# Fitting a minibinder to a multidrug-efflux activator

How does a small helical protein cover a surface that mixes aromatic and aliphatic side chains with lysines, arginines and glutamates? It has to bury the greasy patches without leaving a charge stranded among them. That was the problem posed to a 68-residue, three-helix minibinder by the transcriptional activator of a multidrug-efflux transporter from Paucilactobacillus wasatchensis. Every structure and binding effect here was computed, and none was measured.

Target: MSDIEKFEAFKKQSIQSNEKKFGTEIKQLYDQDIVKQANQRWQEMTQEEYRKMQSLEQELFMSLKGLLNEPTVPSAKAEQVFHLHQAWLTNAWGTYNPQAHLGLVEMYVNDDRFTKYYDDRVSPGATLLLNKVIHYYIK

Starting binder: SSAAELRRYIRLARRFAKRTGVGRRQEAAYVIAYAVLDDVDDDDDDDVTRLIFPMTHIYFFVFWVNAS

Computed backbone of the complex, before any changes:
Amino acid sequence: MSDIEKFEAFKKQSIQSNEKKFGTEIKQLYDQDIVKQANQRWQEMTQEEYRKMQSLEQELFMSLKGLLNEPTVPSAKAEQVFHLHQAWLTNAWGTYNPQAHLGLVEMYVNDDRFTKYYDDRVSPGATLLLNKVIHYYIK
Amino acid sequence: SSAAELRRYIRLARRFAKRTGVGRRQEAAYVIAYAVLDDVDDDDDDDVTRLIFPMTHIYFFVFWVNAS
């Protein structure tokens, strides 16, 4: 199976898995048209867009690891971290929303699963530092 | 149970919505992000997790801008 076929199969399977687990409850709570829009936006992500997100994320990890060595905010490195995360989100969202960005990084530091994503891949404390950077540069 | 898990996510999202000053509309964005990330198992490969993570962010945003 080619890489593009694997990517498309994964996107379809992730929608099916979530709907099987939470679909009934989500449909009772929220507008079905919003759920359809989310599914559609995820399905529309191209492999090229995903690969760009992976590349931006690797740059973000390296930049954030470097910032942890001397965690000064503001700084040139902190600004680089901000722009990389902003670019990563803009690639996923197709646009940029600073209030959504602030809401997102609050979730990151308040849910262990989100905190572990960055801390395990960069170093302990990375998620908290990312939160501090984003809050500084969005005023 | 899945219903119990979702109720837990609603409670967490409500707390964050109050702390950030966002309305109930944005509460849904947190709930859906938690539910989508729930597909990630502690034992999942890094490749799987790194595919699910962007998905959570797309769903978070769609619900953020369109929830009512």

Each mutant carried several swaps in the binder and was compared with the template, the best design up to that point.

## 1. Positions 6, 38 and 63

With L to F at position 6, D to Q at 38 and F to S at 63, the target was predicted to find the binder a far looser partner. Q38 gave up the salt bridges to target K21 and R113, and S63 only grazed a patch that phenylalanine had covered, target Y30, I34 and V35. F6 kept most of leucine's contacts but lost target F22. The missing charge and missing ring were both plausible culprits.

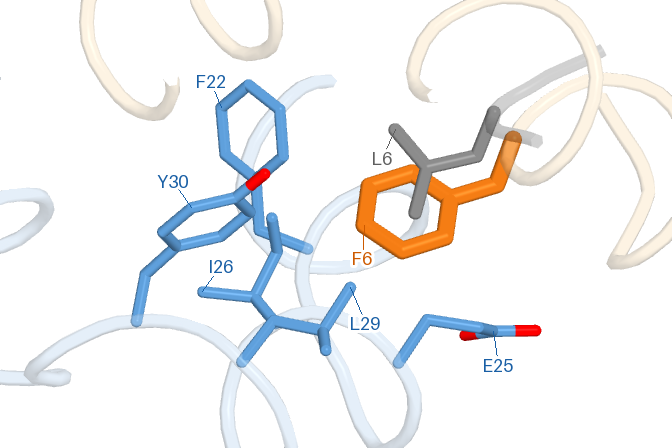
L to F at position 6 near target F22, E25, I26 and L29, with the old side chain gray, the new one orange and target residues blue. Each close-up shows one of several predicted models, with close polar atoms joined by dashes; only those that persist from model to model count as bonds in the text.

## 2. Positions 5, 31 and 51

After E to K at position 5, V to P at 31 and L to M at 51, predicted binding went down. K5 left target F22, and M51 held target F10 and Y50 but not F7. P31 scarcely reached target Y30, and proline, lacking a backbone NH, may have strained helix 2.

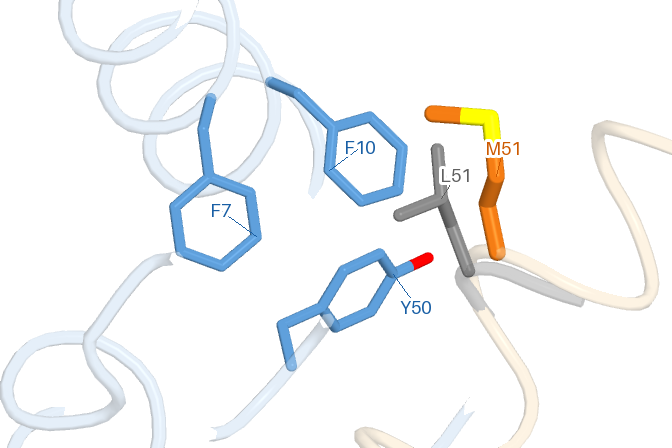
L to M at position 51 beside target F7, F10 and Y50.

## 3. Positions 49, 51 and 68

T to L at position 49, L to V at 51 and S to P at 68 were together computed to be unfavorable. L49 still lay against target Y117, V51 kept its aromatic neighbors and added target W42, and position 68 stayed off the interface. Binder R50 lost contacts with target Y50 and Y117, but no clear cause emerged.

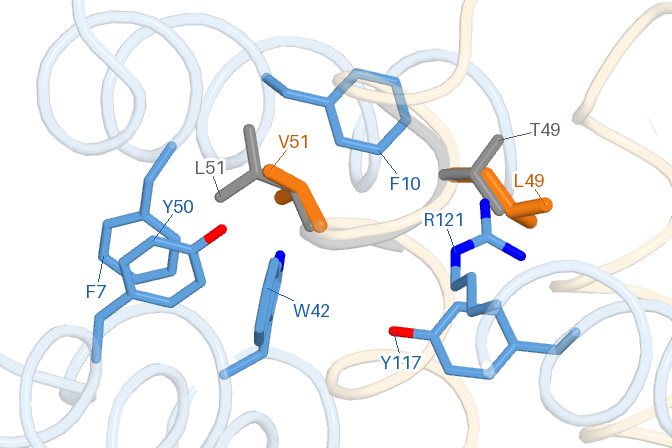
L to V at position 51 and T to L at 49, with target F7, F10, W42, Y50 and Y117.

## 4. Positions 2, 30 and 67

The mutant with S to E at position 2, Y to F at 30 and A to N at 67 looked neither better nor worse than the template in the prediction. E2 lost serine's hydrogen bonds to target K21 and E25. F30 still rested on target G103 and M107, without the hydroxyl's bond to the G103 backbone, while position 67 only brushed target I34. These hydrogen bonds seemed dispensable, though new ones elsewhere may have compensated.

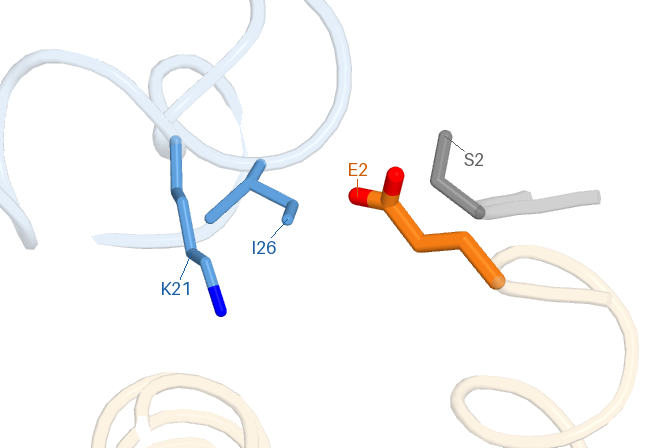
S to E at position 2 near target K21 and I26, with the old binder laid onto the new pose.

## 5. Positions 10, 39 and 55

With I to R at position 10, D to L at 39 and M to K at 55 in place, the modelled binder fell far short of the template, with no reliable binding arrangement. I10 had grazed target L29, and D39 had hydrogen-bonded to target S17. M55 had nestled against target S14, I15 and W42, where a charge could be costly to bury.

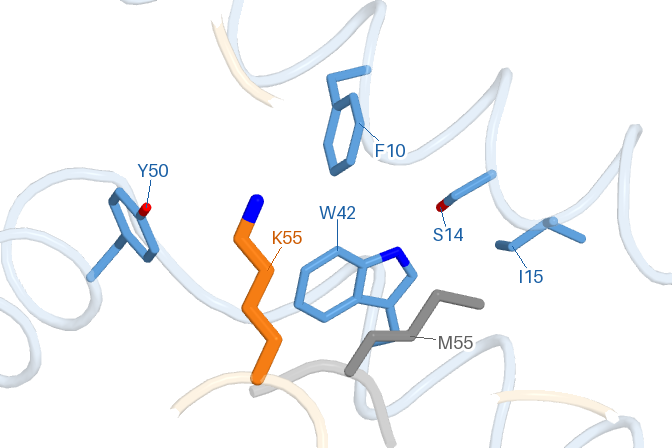
M to K at position 55, laid onto the earlier design's pose, near target S14, I15 and W42.

## 6. Positions 36, 39 and 55

In the mutant with V to T at position 36, D to S at 39 and M to K at 55, predicted recognition was far poorer. Again the model could not place the binder confidently. V36 had only skimmed target N18, so suspicion fell on the recurring lysine, although both mutants had also removed D39.

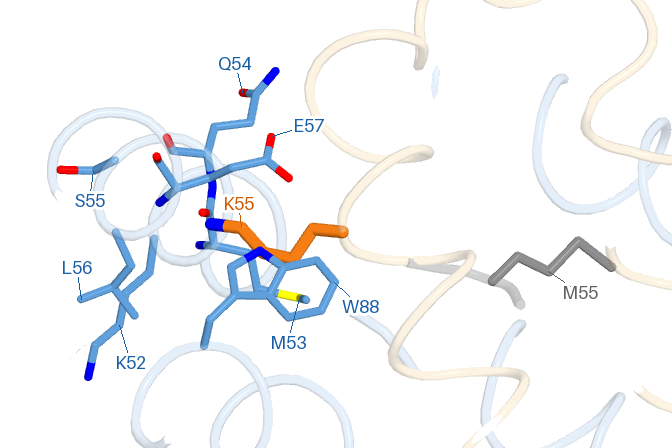
M to K at position 55, laid onto the earlier design's pose, with target M53, E57 and W88.

## 7. Positions 37, 63 and 66

Given L to R at position 37, F to Y at 63 and N to Q at 66, the target was expected to find an essentially unchanged partner. R37 lay on target R113 and F114 as leucine had, and Q66 preserved the hydrogen bond to target Q37. Y63 lost target V35 but still covered target Y30 and I34, as serine had not.

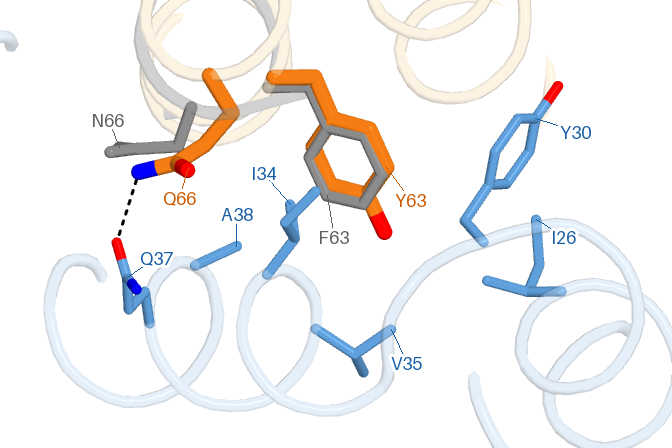
F to Y at position 63 and N to Q at 66, with target Y30, I34, V35 and Q37.

## 8. Positions 37, 47 and 62

On swapping L to F at position 37, D to E at 47 and V to T at 62, computed binding went up. F37 met the same target R113 and F114, perhaps offering them a broader, flatter face. T62 stayed on target Q37 and A38, and position 47 made no lasting contact. The contacts did not single out a cause, and all three swaps entered the template.

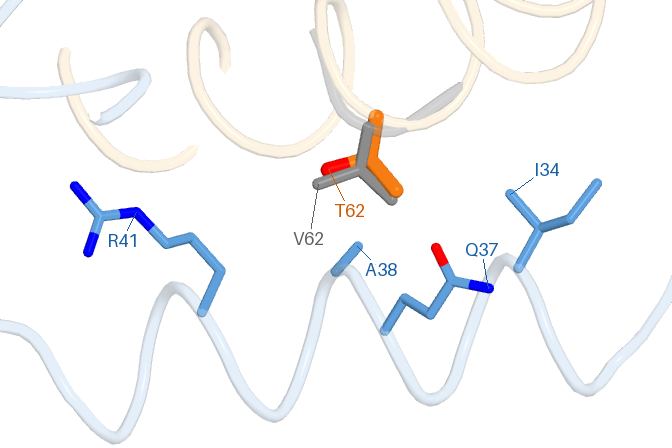
V to T at position 62 beside target Q37 and A38.

## 9. Positions 34, 51 and 55

Y to L at position 34, L to R at 51 and M to R at 55 were predicted to be strongly unfavorable, leaving no trustworthy pose. Y34 had spanned target M107, D111 and F114, and L51 had sat among target F7, F10 and Y50. Losing a ring while putting two charges into largely nonpolar sites probably asked too much.

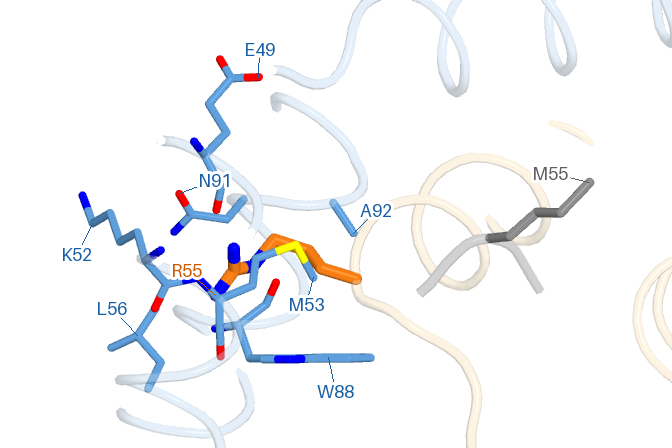
M to R at position 55, laid onto the earlier design's pose, with target M53, W88 and A92.

## 10. Positions 6, 55 and 58

The mutant with L to I at position 6, M to F at 55 and I to W at 58 looked like a much worse binder in the model. I6 retained only target I26. F55 traded target I15 for N18, and W58 added target M45 to R41, W42 and A92. Both new rings bordered target W42 and may have crowded it.

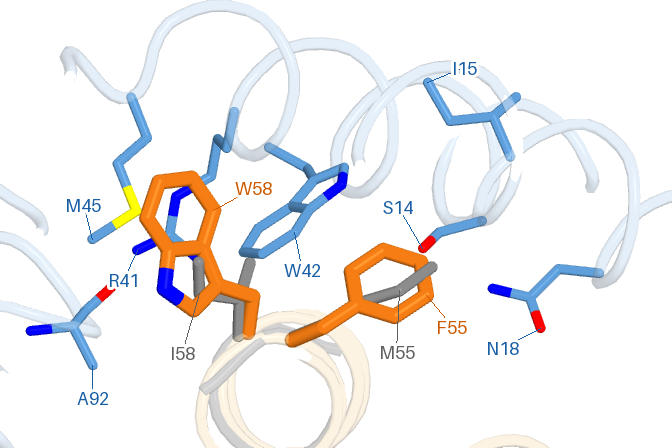
I to W at position 58 and M to F at 55, with target S14, N18, R41, W42 and M45.

## 11. Positions 6, 28 and 58

With L to E at position 6, A to I at 28 and I to F at 58, the binder appeared to match the template's predicted binding. E6 exchanged some packing for hydrogen bonds to the backbone of target G23, E25 and I26. I28 extended from target Y30 to L29, and F58 additionally reached target M45 and M53. Position 58 could apparently house a ring, at least with M55 retained.

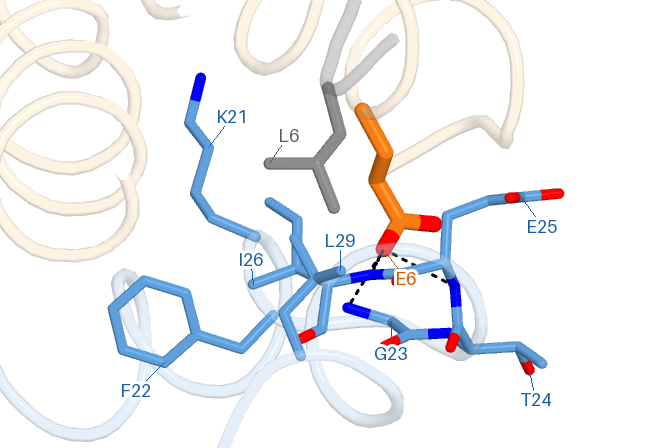
L to E at position 6 near target G23, E25 and I26.

## 12. Positions 19, 37 and 51

After R to N at position 19, F to W at 37 and L to F at 51, modelled recognition was intact. N19 dropped the hydrogen bond to target N110. W37 added target Y117 and a bond to the R113 backbone, while F51 added target K11 and W42. The extra contacts brought no net gain.

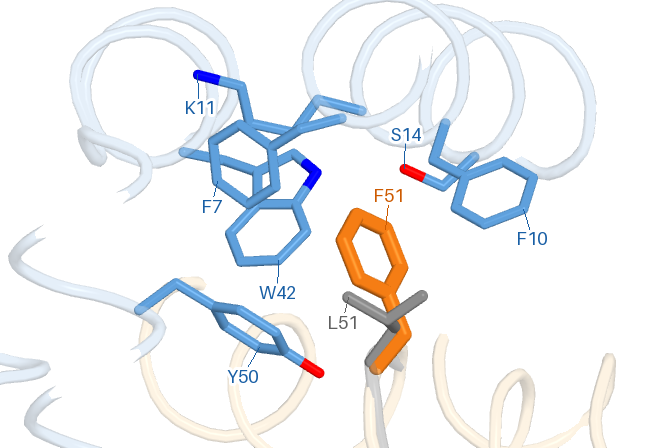
L to F at position 51 among target F7, F10, K11, W42 and Y50.

## 13. Positions 6, 16 and 39

With L to F at position 6, F to L at 16 and D to L at 39, the target was predicted to find a tighter partner. F6 kept all of leucine's neighbors, and L16 stayed on target E106, M107 and N110. Where D39 had touched only target N18, L39 covered S14, S17 and N18, possibly sparing the cost of desolvating a carboxylate. All three were carried forward. F6 and L39 had each appeared in a much poorer mutant, which suggested that their companions had done the damage there.

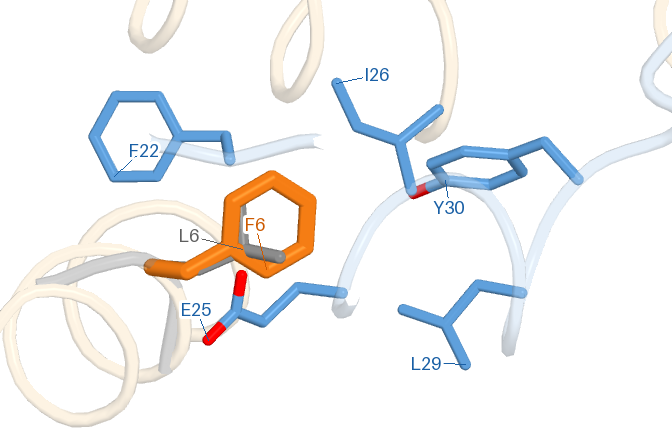
L to F at position 6 with target F22, E25, I26 and L29.

## 14. Positions 20, 34 and 55

For T to L at position 20, Y to F at 34 and M to Q at 55, computed binding stayed put. L20 remained on target E106, and F34 kept tyrosine's packing but not the backbone bond to target R113. Q55 lay on target W42 and hydrogen-bonded to S14. This site thus seemed to accept a slim, neutral polar chain, in contrast to the charged or aromatic ones tried.

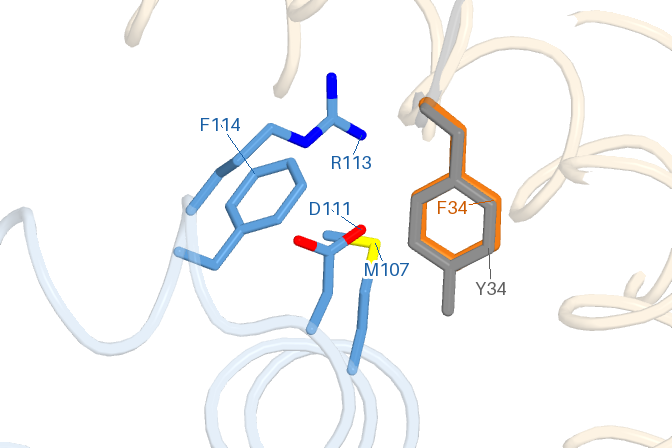
Y to F at position 34 with target M107, D111, R113 and F114.

## 15. Positions 33, 51 and 66

A to S at position 33, L to M at 51 and N to Q at 66 had no appreciable predicted effect. S33 still touched target M107, and Q66 still bonded to target Q37. M51 this time held target F7 as well as F10 and Y50, making it a less likely culprit in mutant 2.

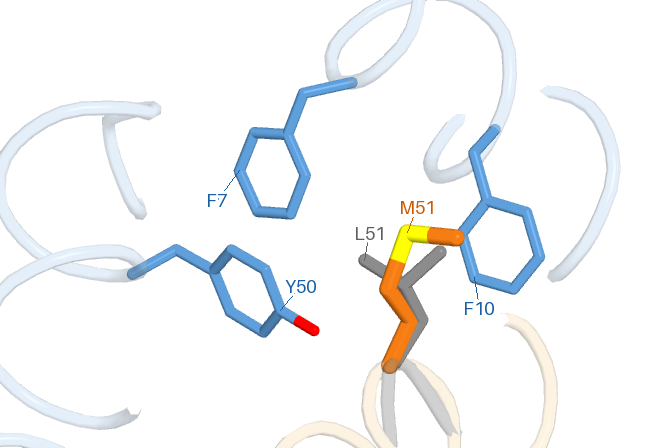
L to M at position 51 against target F7, F10 and Y50.

## 16. Positions 32, 36 and 49

The mutant with I to V at position 32, V to I at 36 and T to I at 49 was modelled as neither better nor worse. The shorter V32 lost target I26, the longer I36 settled on target N18, and I49 stayed on target Y117. Small losses and gains may have cancelled.

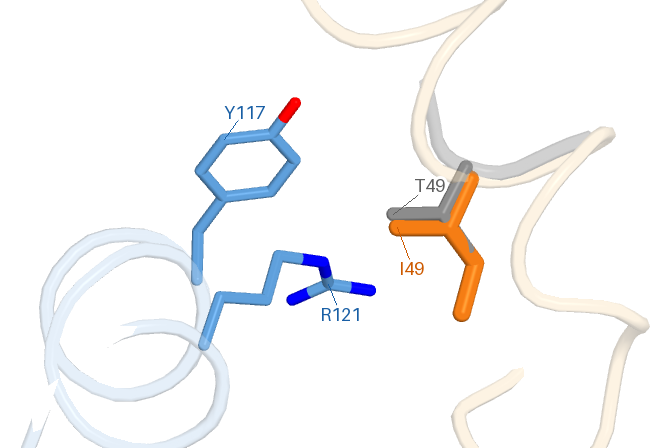
T to I at position 49 near target Y117 and R121.

## 17. Positions 28, 46 and 53

With A to Y at position 28, D to Y at 46 and F to D at 53, the binder was predicted to underperform the template by a wide margin, and its pose shifted. Y28 still met target Y30, but Y46 forfeited the salt bridge to target R121. F53 had been surrounded by target W88, Y108, F114, Y117 and Y118, whereas D53 held none of them. Emptying that aromatic pocket was probably the larger loss.

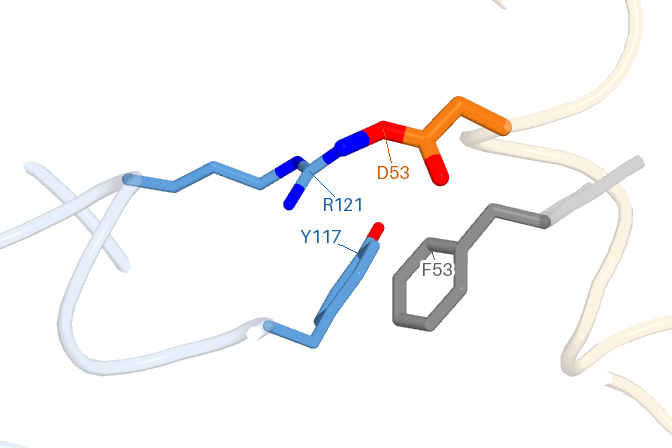
F to D at position 53 with target Y117 and R121, the old binder laid onto the new pose.

## 18. Positions 39, 51 and 66

In the mutant with L to V at position 39, L to F at 51 and N to Y at 66, predicted recognition was preserved. V39 lost target S14 but kept S17 and N18, and F51 again reached target K11 and W42. Y66 touched target Q37 without a hydrogen bond, apparently at little cost.

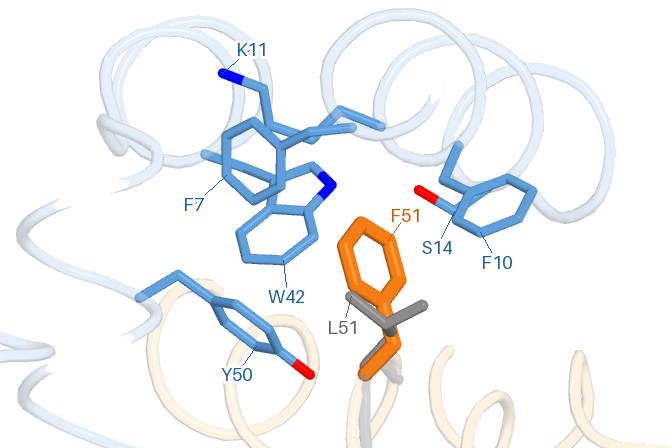
L to F at position 51 with target F7, F10, K11, W42 and Y50.

## What the target wants

The best design was mutant 13, which also carried the swaps of mutant 8. It was predicted to bind far better than the starting design, through a confidently modelled interface.

Final binder: SSAAEFRRYIRLARRLAKRTGVGRRQEAAYVIAYAVFDLVDDDDDDEVTRLIFPMTHIYFFTFWVNAS

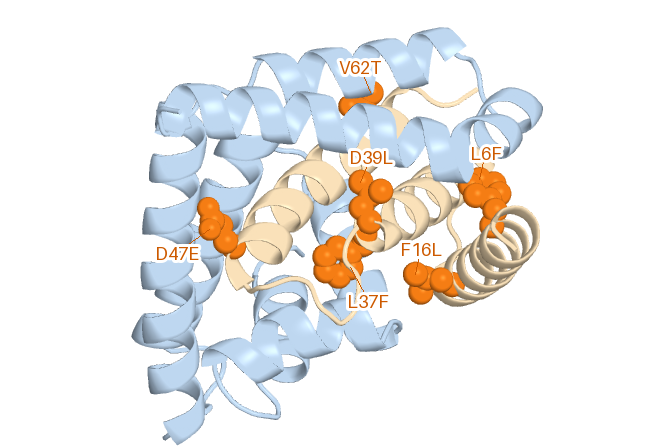
The final complex, with the target pale blue, the binder pale orange and side chains that differ from the start as orange spheres.

Because swaps came in groups, the preferences at single positions remain inferences. The predictions favored a largely hydrophobic helix 3, with phenylalanine at binder position 53 in the aromatic pocket, leucine, methionine or phenylalanine at 51, methionine or glutamine at 55, isoleucine or phenylalanine at 58, and a ring at 63. Binder H57, Y59, F60, F61 and W64 also carried much of the modelled interface but were never varied.

On the other helices, the predictions favored keeping rings at binder positions 30 and 34 against target M107. The improved designs had phenylalanine at 37 and later a nonpolar residue at 39, although 37, like 6, tolerated quite different side chains. Binder D38 and D46 seemed worth retaining opposite target K21 and R121.

The predictions argued against mutants with a positive charge at 51 or 55, an acid at 53, a small residue at 63, proline within helix 2, or large rings at both 55 and 58.